Student: A phenylalanine on a helix of this Bacteroidota shikimate kinase stands out, in a site that mixes hydrophobic and charged side chains. How does a nanobody meet it?

The target: MRIFIIGFMASGKTTIGKKLATKLNLPFIDLDKVIEEQQKTTIRLLIYEFGEERFRQIEKEALEIIIKQNENAVISAGGGTPCFFDNMEKMNASGITIYLEVDIPILVSRLANSKTDRPLIWGKSKSDLTAYAQSLLEKRNPFYNLAKHKISGKNLSADDIISLVGLKPKM

The starting nanobody: QVQLVESGGGLVQPRGSLRLSCAASGFTFSYYAVSWYRQAPGKEREMVSTISGSSSLTNYSDSVKGRFTISRDNAKNTVYLHMNSLKPEDTAVYYCNAVMTDGSPWGQGTQVTVSS

The two are predicted to dock like this:
Amino acid sequence: MRIFIIGFMASGKTTIGKKLATKLNLPFIDLDKVIEEQQKTTIRLLIYEFGEERFRQIEKEALEIIIKQNENAVISAGGGTPCFFDNMEKMNASGITIYLEVDIPILVSRLANSKTDRPLIWGKSKSDLTAYAQSLLEKRNPFYNLAKHKISGKNLSADDIISLVGLKPKM
Amino acid sequence: QVQLVESGGGLVQPRGSLRLSCAASGFTFSYYAVSWYRQAPGKEREMVSTISGSSSLTNYSDSVKGRFTISRDNAKNTVYLHMNSLKPEDTAVYYCNAVMTDGSPWGQGTQVTVSS
Repeated sequence: MRIFIIGFMASGKTTIGKKLATKLNLPFIDLDKVIEEQQKTTIRLLIYEFGEERFRQIEKEALEIIIKQNENAVISAGGGTPCFFDNMEKMNASGITIYLEVDIPILVSRLANSKTDRPLIWGKSKSDLTAYAQSLLEKRNPFYNLAKHKISGKNLSADDIISLVGLKPKM
Repeated sequence: QVQLVESGGGLVQPRGSLRLSCAASGFTFSYYAVSWYRQAPGKEREMVSTISGSSSLTNYSDSVKGRFTISRDNAKNTVYLHMNSLKPEDTAVYYCNAVMTDGSPWGQGTQVTVSS
């Protein structure tokens, strides 16, 4: 059983995905961390050195390998992953896709206070972050809404996912 | 430089048909999803349809589902919107845009007018 967690940056994919994996007794895989480990560099430096199109090709290949090698896992995808190539189709065909829908003010607050290296927003002010998030989410929403399941709100939890999808927690 | 150029708009009678074209240049076209949007006078721009880079996934707004069909030809770097059973409420300027992290620029669009 593969479960893909998708959503905008700072939507809580990693935190909720880890908790979900623990409750289901499944491995947790963070696609962005797998890429960074394989490339031996950060995504920010990878994009700076080689450009976004090279990164998206690496991301596509990493997603394909993760699907092939992991029949049972919770997988957190990157915020842009669903929007490139056939990645969303591959995730929908191979597992349960769950969109974490979080309001833009909450996303911006988390991004503004985060210490995580986020290559696509580095150096932006809070007002610039809001405009950027609004524009990018408008364009990404058609792909996020192709997920098999959507949960919305500010206090999303792994138990909400288990209930929504009808999953069986670890005994 | 990223460029998307819309064409094929015009004046059409109700229940008529039109095909819009979106010609793309300046990026690796097959990597990117492309969406059609429309903006009627005094209204916000709204998504109409989107197609994945591989053409394997399409999405439609409820207002056009069953009447409009999106397609792409990656060899020609072109996305199409086939509009059938047109209604006066479909009157708008139509734009295409690629789903890019840094954003693609908006073109000037193509006007579709369905007579009442």

Tutor: That is target Phe143, lying against binder Ala33 and Ser52. All structures and binding outcomes here are computed predictions, with nothing measured experimentally. Numbering is sequential along each chain, not by antibody convention, and residues are the binder's unless called the target's.

Student: Phe27 grazes target Glu53, Tyr31 rests against target Glu53 and Phe85, and Ser56 and Asn97 hydrogen-bond to target Glu89 and Lys139, respectively. Does F27K/Y31L/S56I/N97V reduce affinity?

Tutor: Yes, predicted affinity falls sharply, and no reliable pose emerges. Losing polar side chains at 56 and 97 may contribute, but no substitution is isolated.

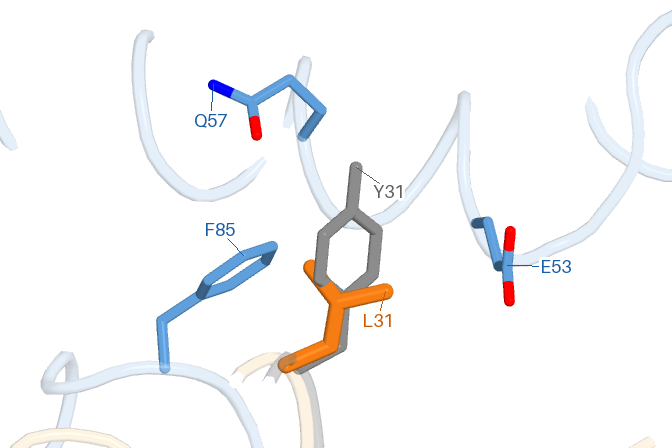
Y31L beside target Glu53, Gln57 and Phe85, with the old side chain gray, the new one orange and target residues blue. Dashes in these pictures mark polar contacts in a single prediction; only those that persist from model to model count as bonds in the text.

Student: Might Y31W/S56N, changing the partners of target Phe85 and Glu89, bind more poorly?

Tutor: Yes, much poorer binding is expected, with no dependable placement. Keeping one aromatic and the other polar apparently isn't enough.

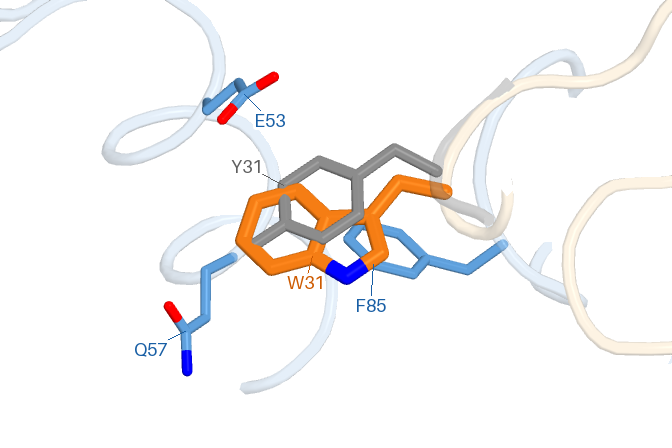
Y31W near target Glu53, Gln57 and Phe85.

Student: F27Y/S56P alters the light touch on target Glu53 and the bond to target Glu89. Would it outcompete the starting design?

Tutor: No, it would be expected to lose badly, and its pose is uncertain. Proline lacks serine's hydroxyl and might distort CDR2, though F27Y could also matter.

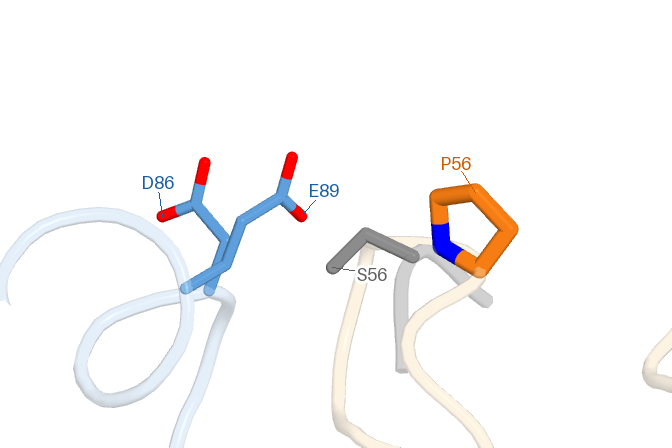
S56P near target Asp86 and Glu89.

Student: Met100, in CDR3, only brushes target Leu136. Does M100G reduce affinity?

Tutor: No, predicted affinity seems steady. Glycine skims target Phe84, Leu136 and Arg140. New packing by Val99 on target Phe143 and Trp106 on target Glu138 may offset lost hydrogen bonds to target Lys139 and Arg140. The starting design remains the current lead.

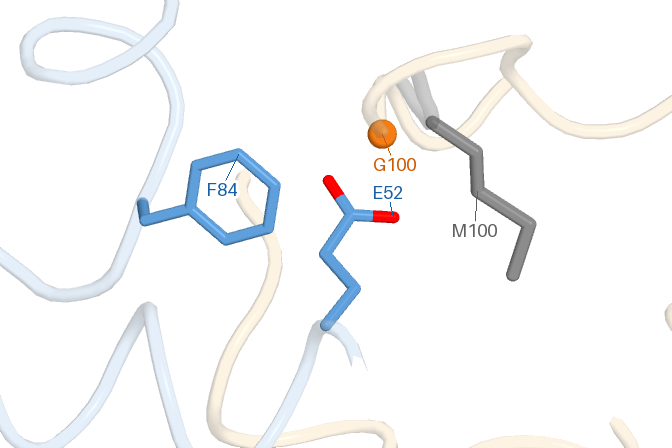
M100G near target Glu52 and Phe84.

Student: Phe27 and CDR2's Gly53 just reach target Glu53 and Phe85, respectively. Might F27N/G53L bind more poorly?

Tutor: Yes, far poorer binding is expected, without a settled pose. Perhaps Phe27 supports CDR1 from within, or position 53 lacks room for leucine.

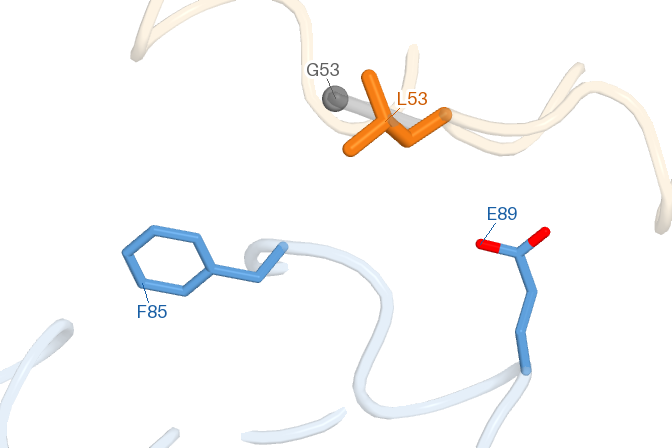
G53L near target Phe85 and Glu89.

Student: Y31F/S56Q/L57R/V99I again changes the partners of target Phe85 and Glu89. Leu57 also contacts target Met88, Glu89 and Leu146, and Val99 target Cys83 and Lys139. Would this mutant outcompete the current lead?

Tutor: No, it is predicted to lose heavily. Even though some substitutions look mild, no trustworthy pose remains to explain why.

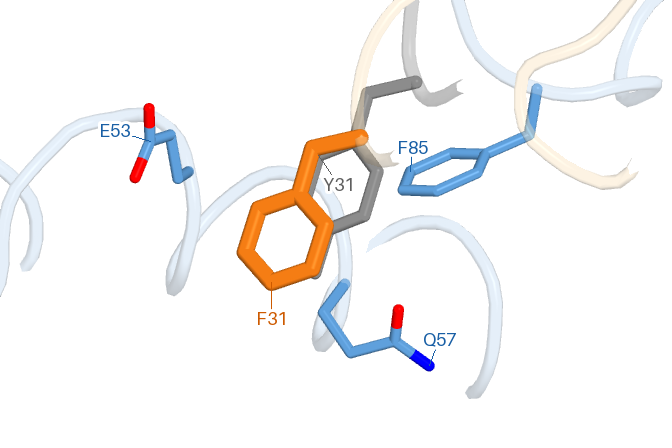
Y31F near target Glu53, Gln57 and Phe85.

Student: Thr28 hydrogen-bonds to target Glu53, Ser52 meets target Phe143, and Asn97 bonds to target Lys139, which Gly103 grazes. Does T28H/S52Y/N97S/G103D reduce affinity?

Tutor: Yes, computed affinity drops steeply, and the placement becomes unreliable. Disrupted hydrogen bonds or crowding by tyrosine are possible causes.

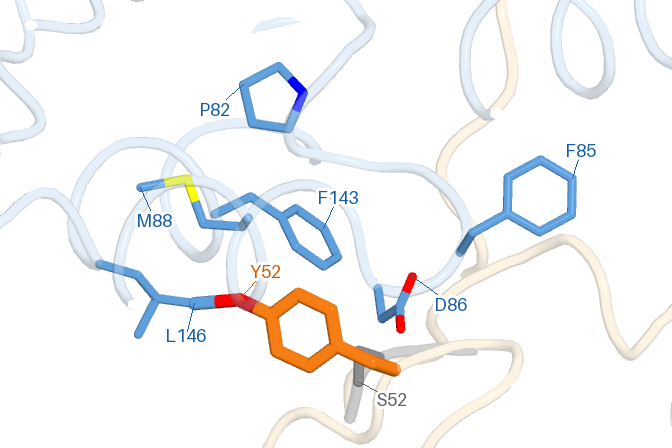
S52Y near target Phe85, Asp86, Met88 and Phe143.

Student: Y31P/L57F/T101L/S104G alters the contacts with target Phe85 and Met88. In CDR3, Thr101 hydrogen-bonds to target Glu52, Arg56 and Arg140, and Ser104 brushes target Lys139. Might it bind more poorly?

Tutor: Yes, poorer binding is expected, though a pose survives. Pro31 keeps tyrosine's packing partners and its backbone bond to target Phe85, Phe57 shifts toward target Pro142 and Phe143, and Gly104 loses contact. Leu101 hydrogen-bonds only through its backbone, to target Glu52 and Tyr132. The missing hydroxyl may hurt, as may the loss of bonds from Tyr32 and the Thr28 backbone to target Glu53.

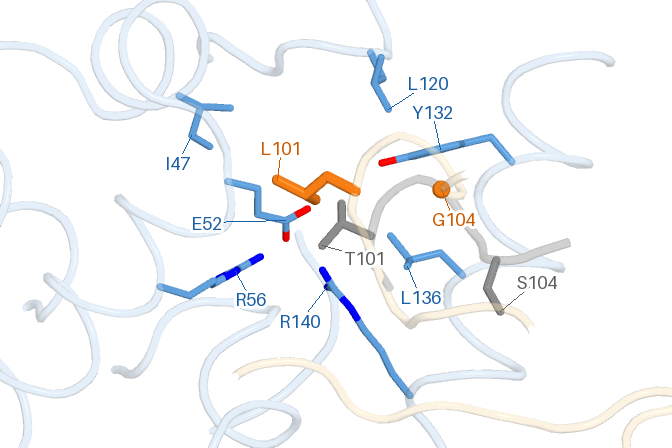
T101L/S104G with target Glu52, Arg56, Tyr132 and Arg140.

Student: Would Y31L alone, replacing the CDR1 ring against target Glu53 and Phe85, outcompete the current lead?

Tutor: No, it is expected to lose by a wide margin, with no convincing pose. This substitution is damaging by itself. Since the proline mutant keeps its pose, the reason may involve loop shape as well as the missing ring.

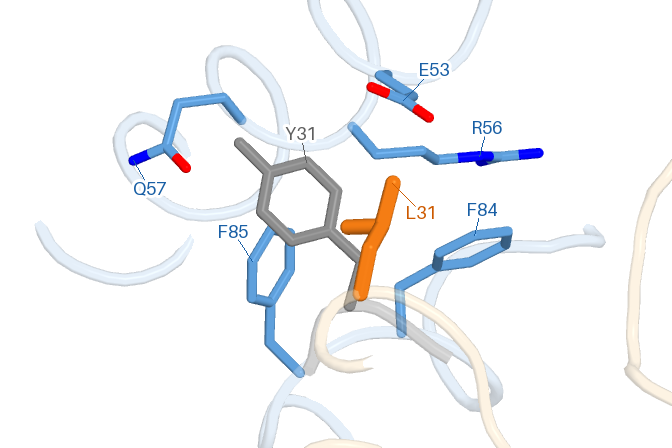
Y31L near target Glu53, Gln57, Phe84 and Phe85.

Student: Y31D/A98F replaces that same ring and an alanine scarcely touching target Lys139. Does it reduce affinity?

Tutor: Yes, modelled affinity decreases greatly, leaving the pose unresolved. Aspartate might repel target Glu53, and phenylalanine might crowd the base of CDR3.

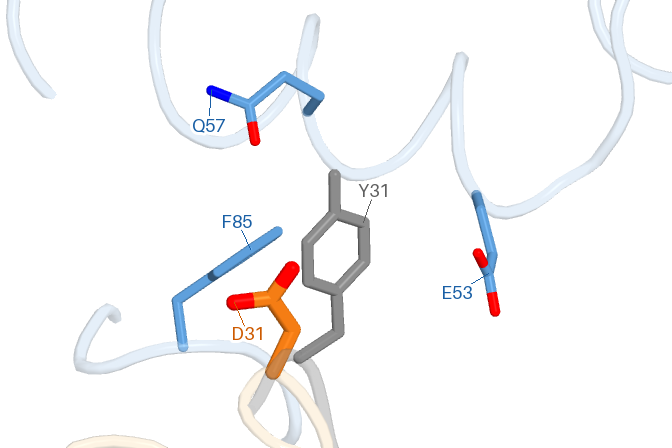
Y31D, laid onto the earlier design's pose, near target Glu53, Gln57 and Phe85.

Student: Ser52, in CDR2, lies against target Phe143. Might S52M bind more poorly?

Tutor: No, it is predicted to bind better, and becomes the current lead. Methionine reaches target Asp86 and Met88 as well as Phe143. Backbone hydrogen bonds appear from Ala33 to target Cys83, and from Gly53 to target Phe85 and Asp86. The flexible side chain may seat these loops more snugly, outweighing lost bonds to target Lys139 and Arg140.

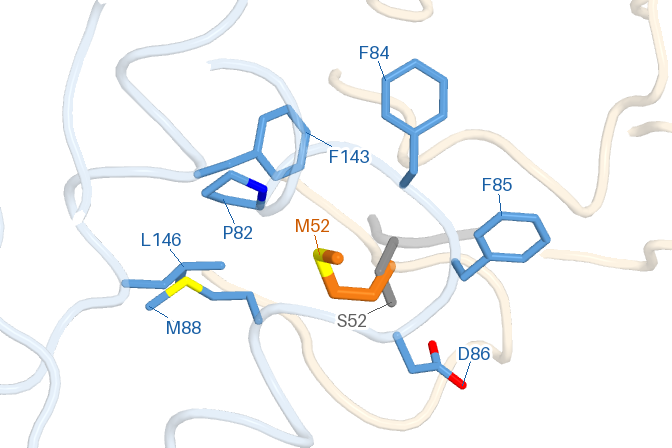
S52M near target Phe85, Asp86, Met88 and Phe143.

Student: T28A/G53R changes that glycine and the threonine bonded to target Glu53. Would it outcompete the current lead?

Tutor: No, it is predicted to fall far behind, with no credible placement. Alanine removes a bonding hydroxyl, and arginine may not fit where the backbone approaches so closely.

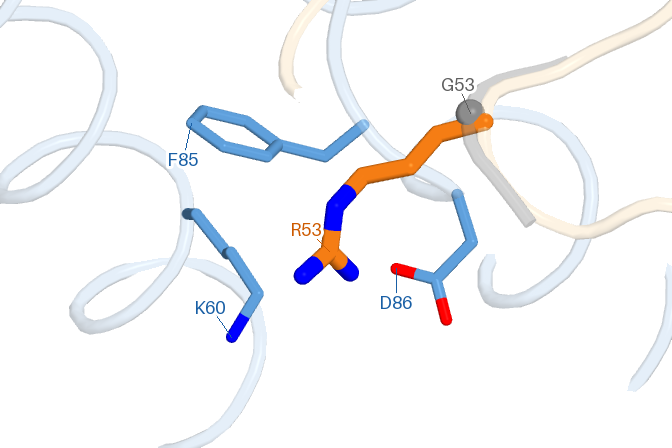
G53R near target Lys60, Phe85 and Asp86.

Student: Leu57 contacts target Met88, Glu89 and Leu146, while Thr101 bonds to target Glu52, Arg56 and Tyr132. Does L57K/T101S reduce affinity?

Tutor: No, predicted affinity increases, and both substitutions carry forward. Ser101 keeps those bonds and regains target Arg140, perhaps because its hydroxyl turns more freely. Lys57 lies against target Glu89, where opposite charges may help, although no salt bridge appears. Either could supply the gain, despite some lost packing on target Met88 and Pro142.

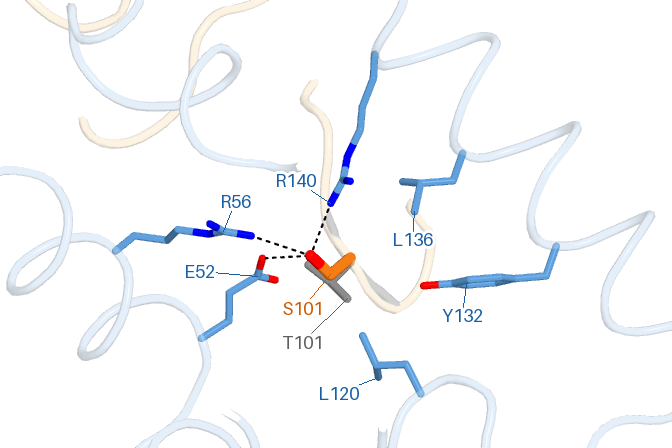
T101S near target Glu52, Arg56, Tyr132 and Arg140.

Student: Ala33 and Val99 both contact target Cys83 and Phe143, Met52 meets target Asp86 and Phe143, and Ser55 hydrogen-bonds to target Asp86 and Glu89. Might A33L/M52G/S55G/V99G bind more poorly?

Tutor: Yes, poorer binding is expected. Leu33 adds target Phe84 and the Gly99 backbone bonds to target Arg140, but Gly52 and Gly55 largely let go. A looser CDR2 around target Asp86 is a plausible cause.

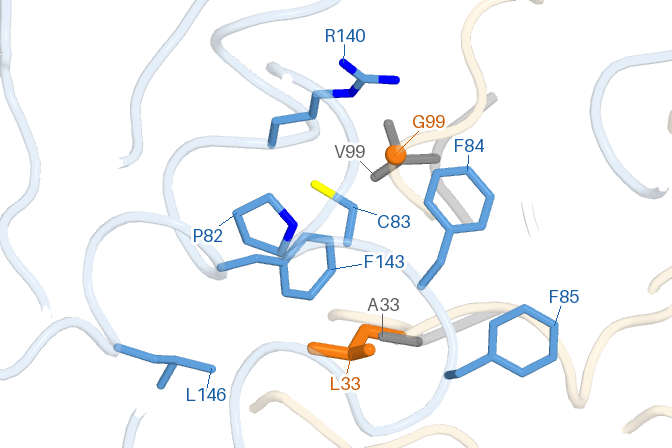
A33L/V99G with target Cys83, Phe84, Arg140 and Phe143.

Student: V34M/M52S/V99G/D102I also replaces Met52 and Val99, both against target Phe143. Val34 hardly reaches that ring, and Asp102 sits near the like-charged target Glu52. Would it outcompete the current lead?

Tutor: Yes, it is predicted to, and it takes over as the current lead. Ser52 now hydrogen-bonds to target Asp86, Ser56 to target Glu89, and the Gly99 backbone to target Arg140. Met34 and Ile102 make only glancing contact, so D102I may help by removing repulsion. No substitution earns sole credit, and V99G also occurs in the previous, losing mutant.

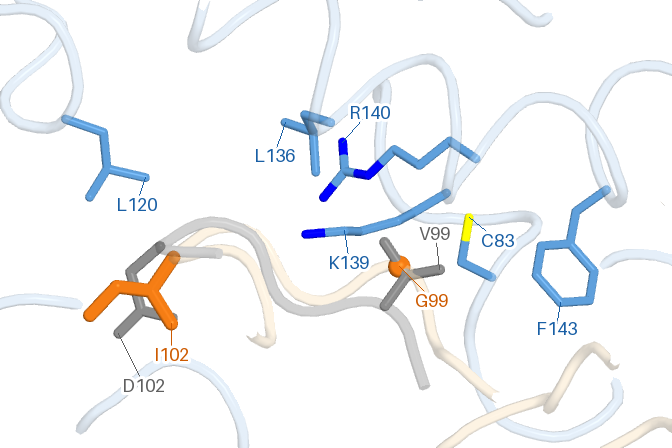
V99G/D102I with target Leu120, Lys139, Arg140 and Phe143.

Student: Asn97, in CDR3, now rests against target Lys139. Does N97L reduce affinity?

Tutor: Yes, predicted affinity decreases. Leucine still meets that lysine, but framework Tyr37 loses its bond to the lysine's backbone, and Trp106 its packing there. Asparagine may position these neighbors better.

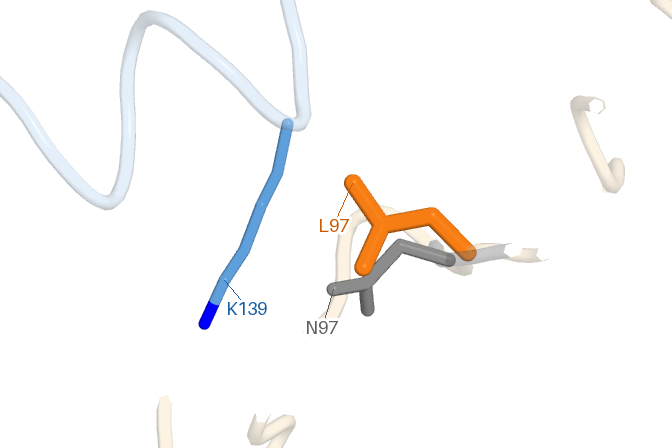
N97L beside target Lys139.

Student: Ser35, in CDR1, touches target Pro142. Might S35I bind more poorly?

Tutor: No, similar binding is expected, so the current lead stays. Isoleucine reaches target Lys139, Pro142 and Phe143, but Tyr37 and Thr50 lose their packing on that proline, and Tyr37 its bond to the lysine. The trade seems even.

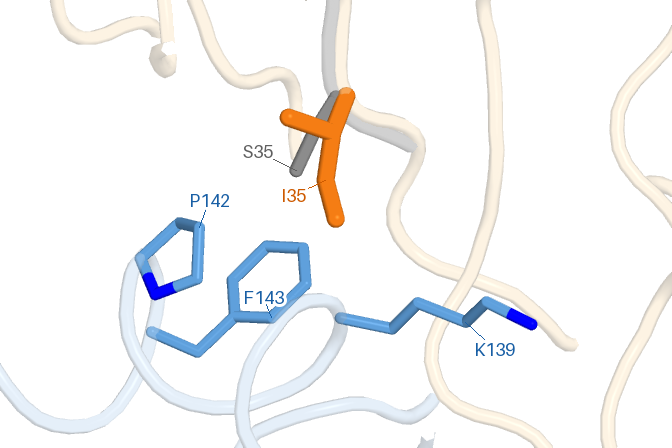
S35I near target Lys139, Pro142 and Phe143.

Student: Which design is best overall?

Tutor: The one carrying V34M/L57K/V99G/T101S/D102I, with position 52 back to serine. It is predicted to bind far better than the start, through a confidently modelled interface.

Its sequence: QVQLVESGGGLVQPRGSLRLSCAASGFTFSYYAMSWYRQAPGKEREMVSTISGSSSKTNYSDSVKGRFTISRDNAKNTVYLHMNSLKPEDTAVYYCNAGMSIGSPWGQGTQVTVSS

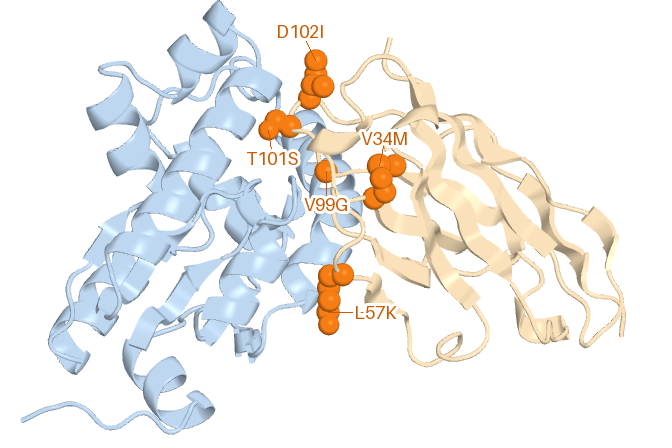
The whole final complex, with the target pale blue, the binder pale orange and side chains that differ from the start as orange spheres.

Student: What does this target want from a binder?

Tutor: The predictions favor Tyr31 against target Phe85, with Thr28 and Tyr32 hydrogen-bonding to target Glu53. In CDR2, they favor Gly53 and small hydroxyl side chains facing target Asp86 and Glu89, with lysine at 57; methionine also suits 52. In CDR3, they favor Asn97 beside target Lys139 and a small hydroxyl at 101 among target Glu52, Arg56 and Arg140. Glycine at 99 and an uncharged 102 fit too, though like Lys57 and Ser101, they are supported only in combination. Ala33, Tyr37, Met47 and Thr50 cover target Pro142 and Phe143, where extra bulk at 35 brings no clear gain.

The predictions argue most directly against leucine at 31 or 97. More tentatively, they disfavor bulk at 53, replacing Phe27, Thr28 or Ser56, and stripping CDR2 of its side chains.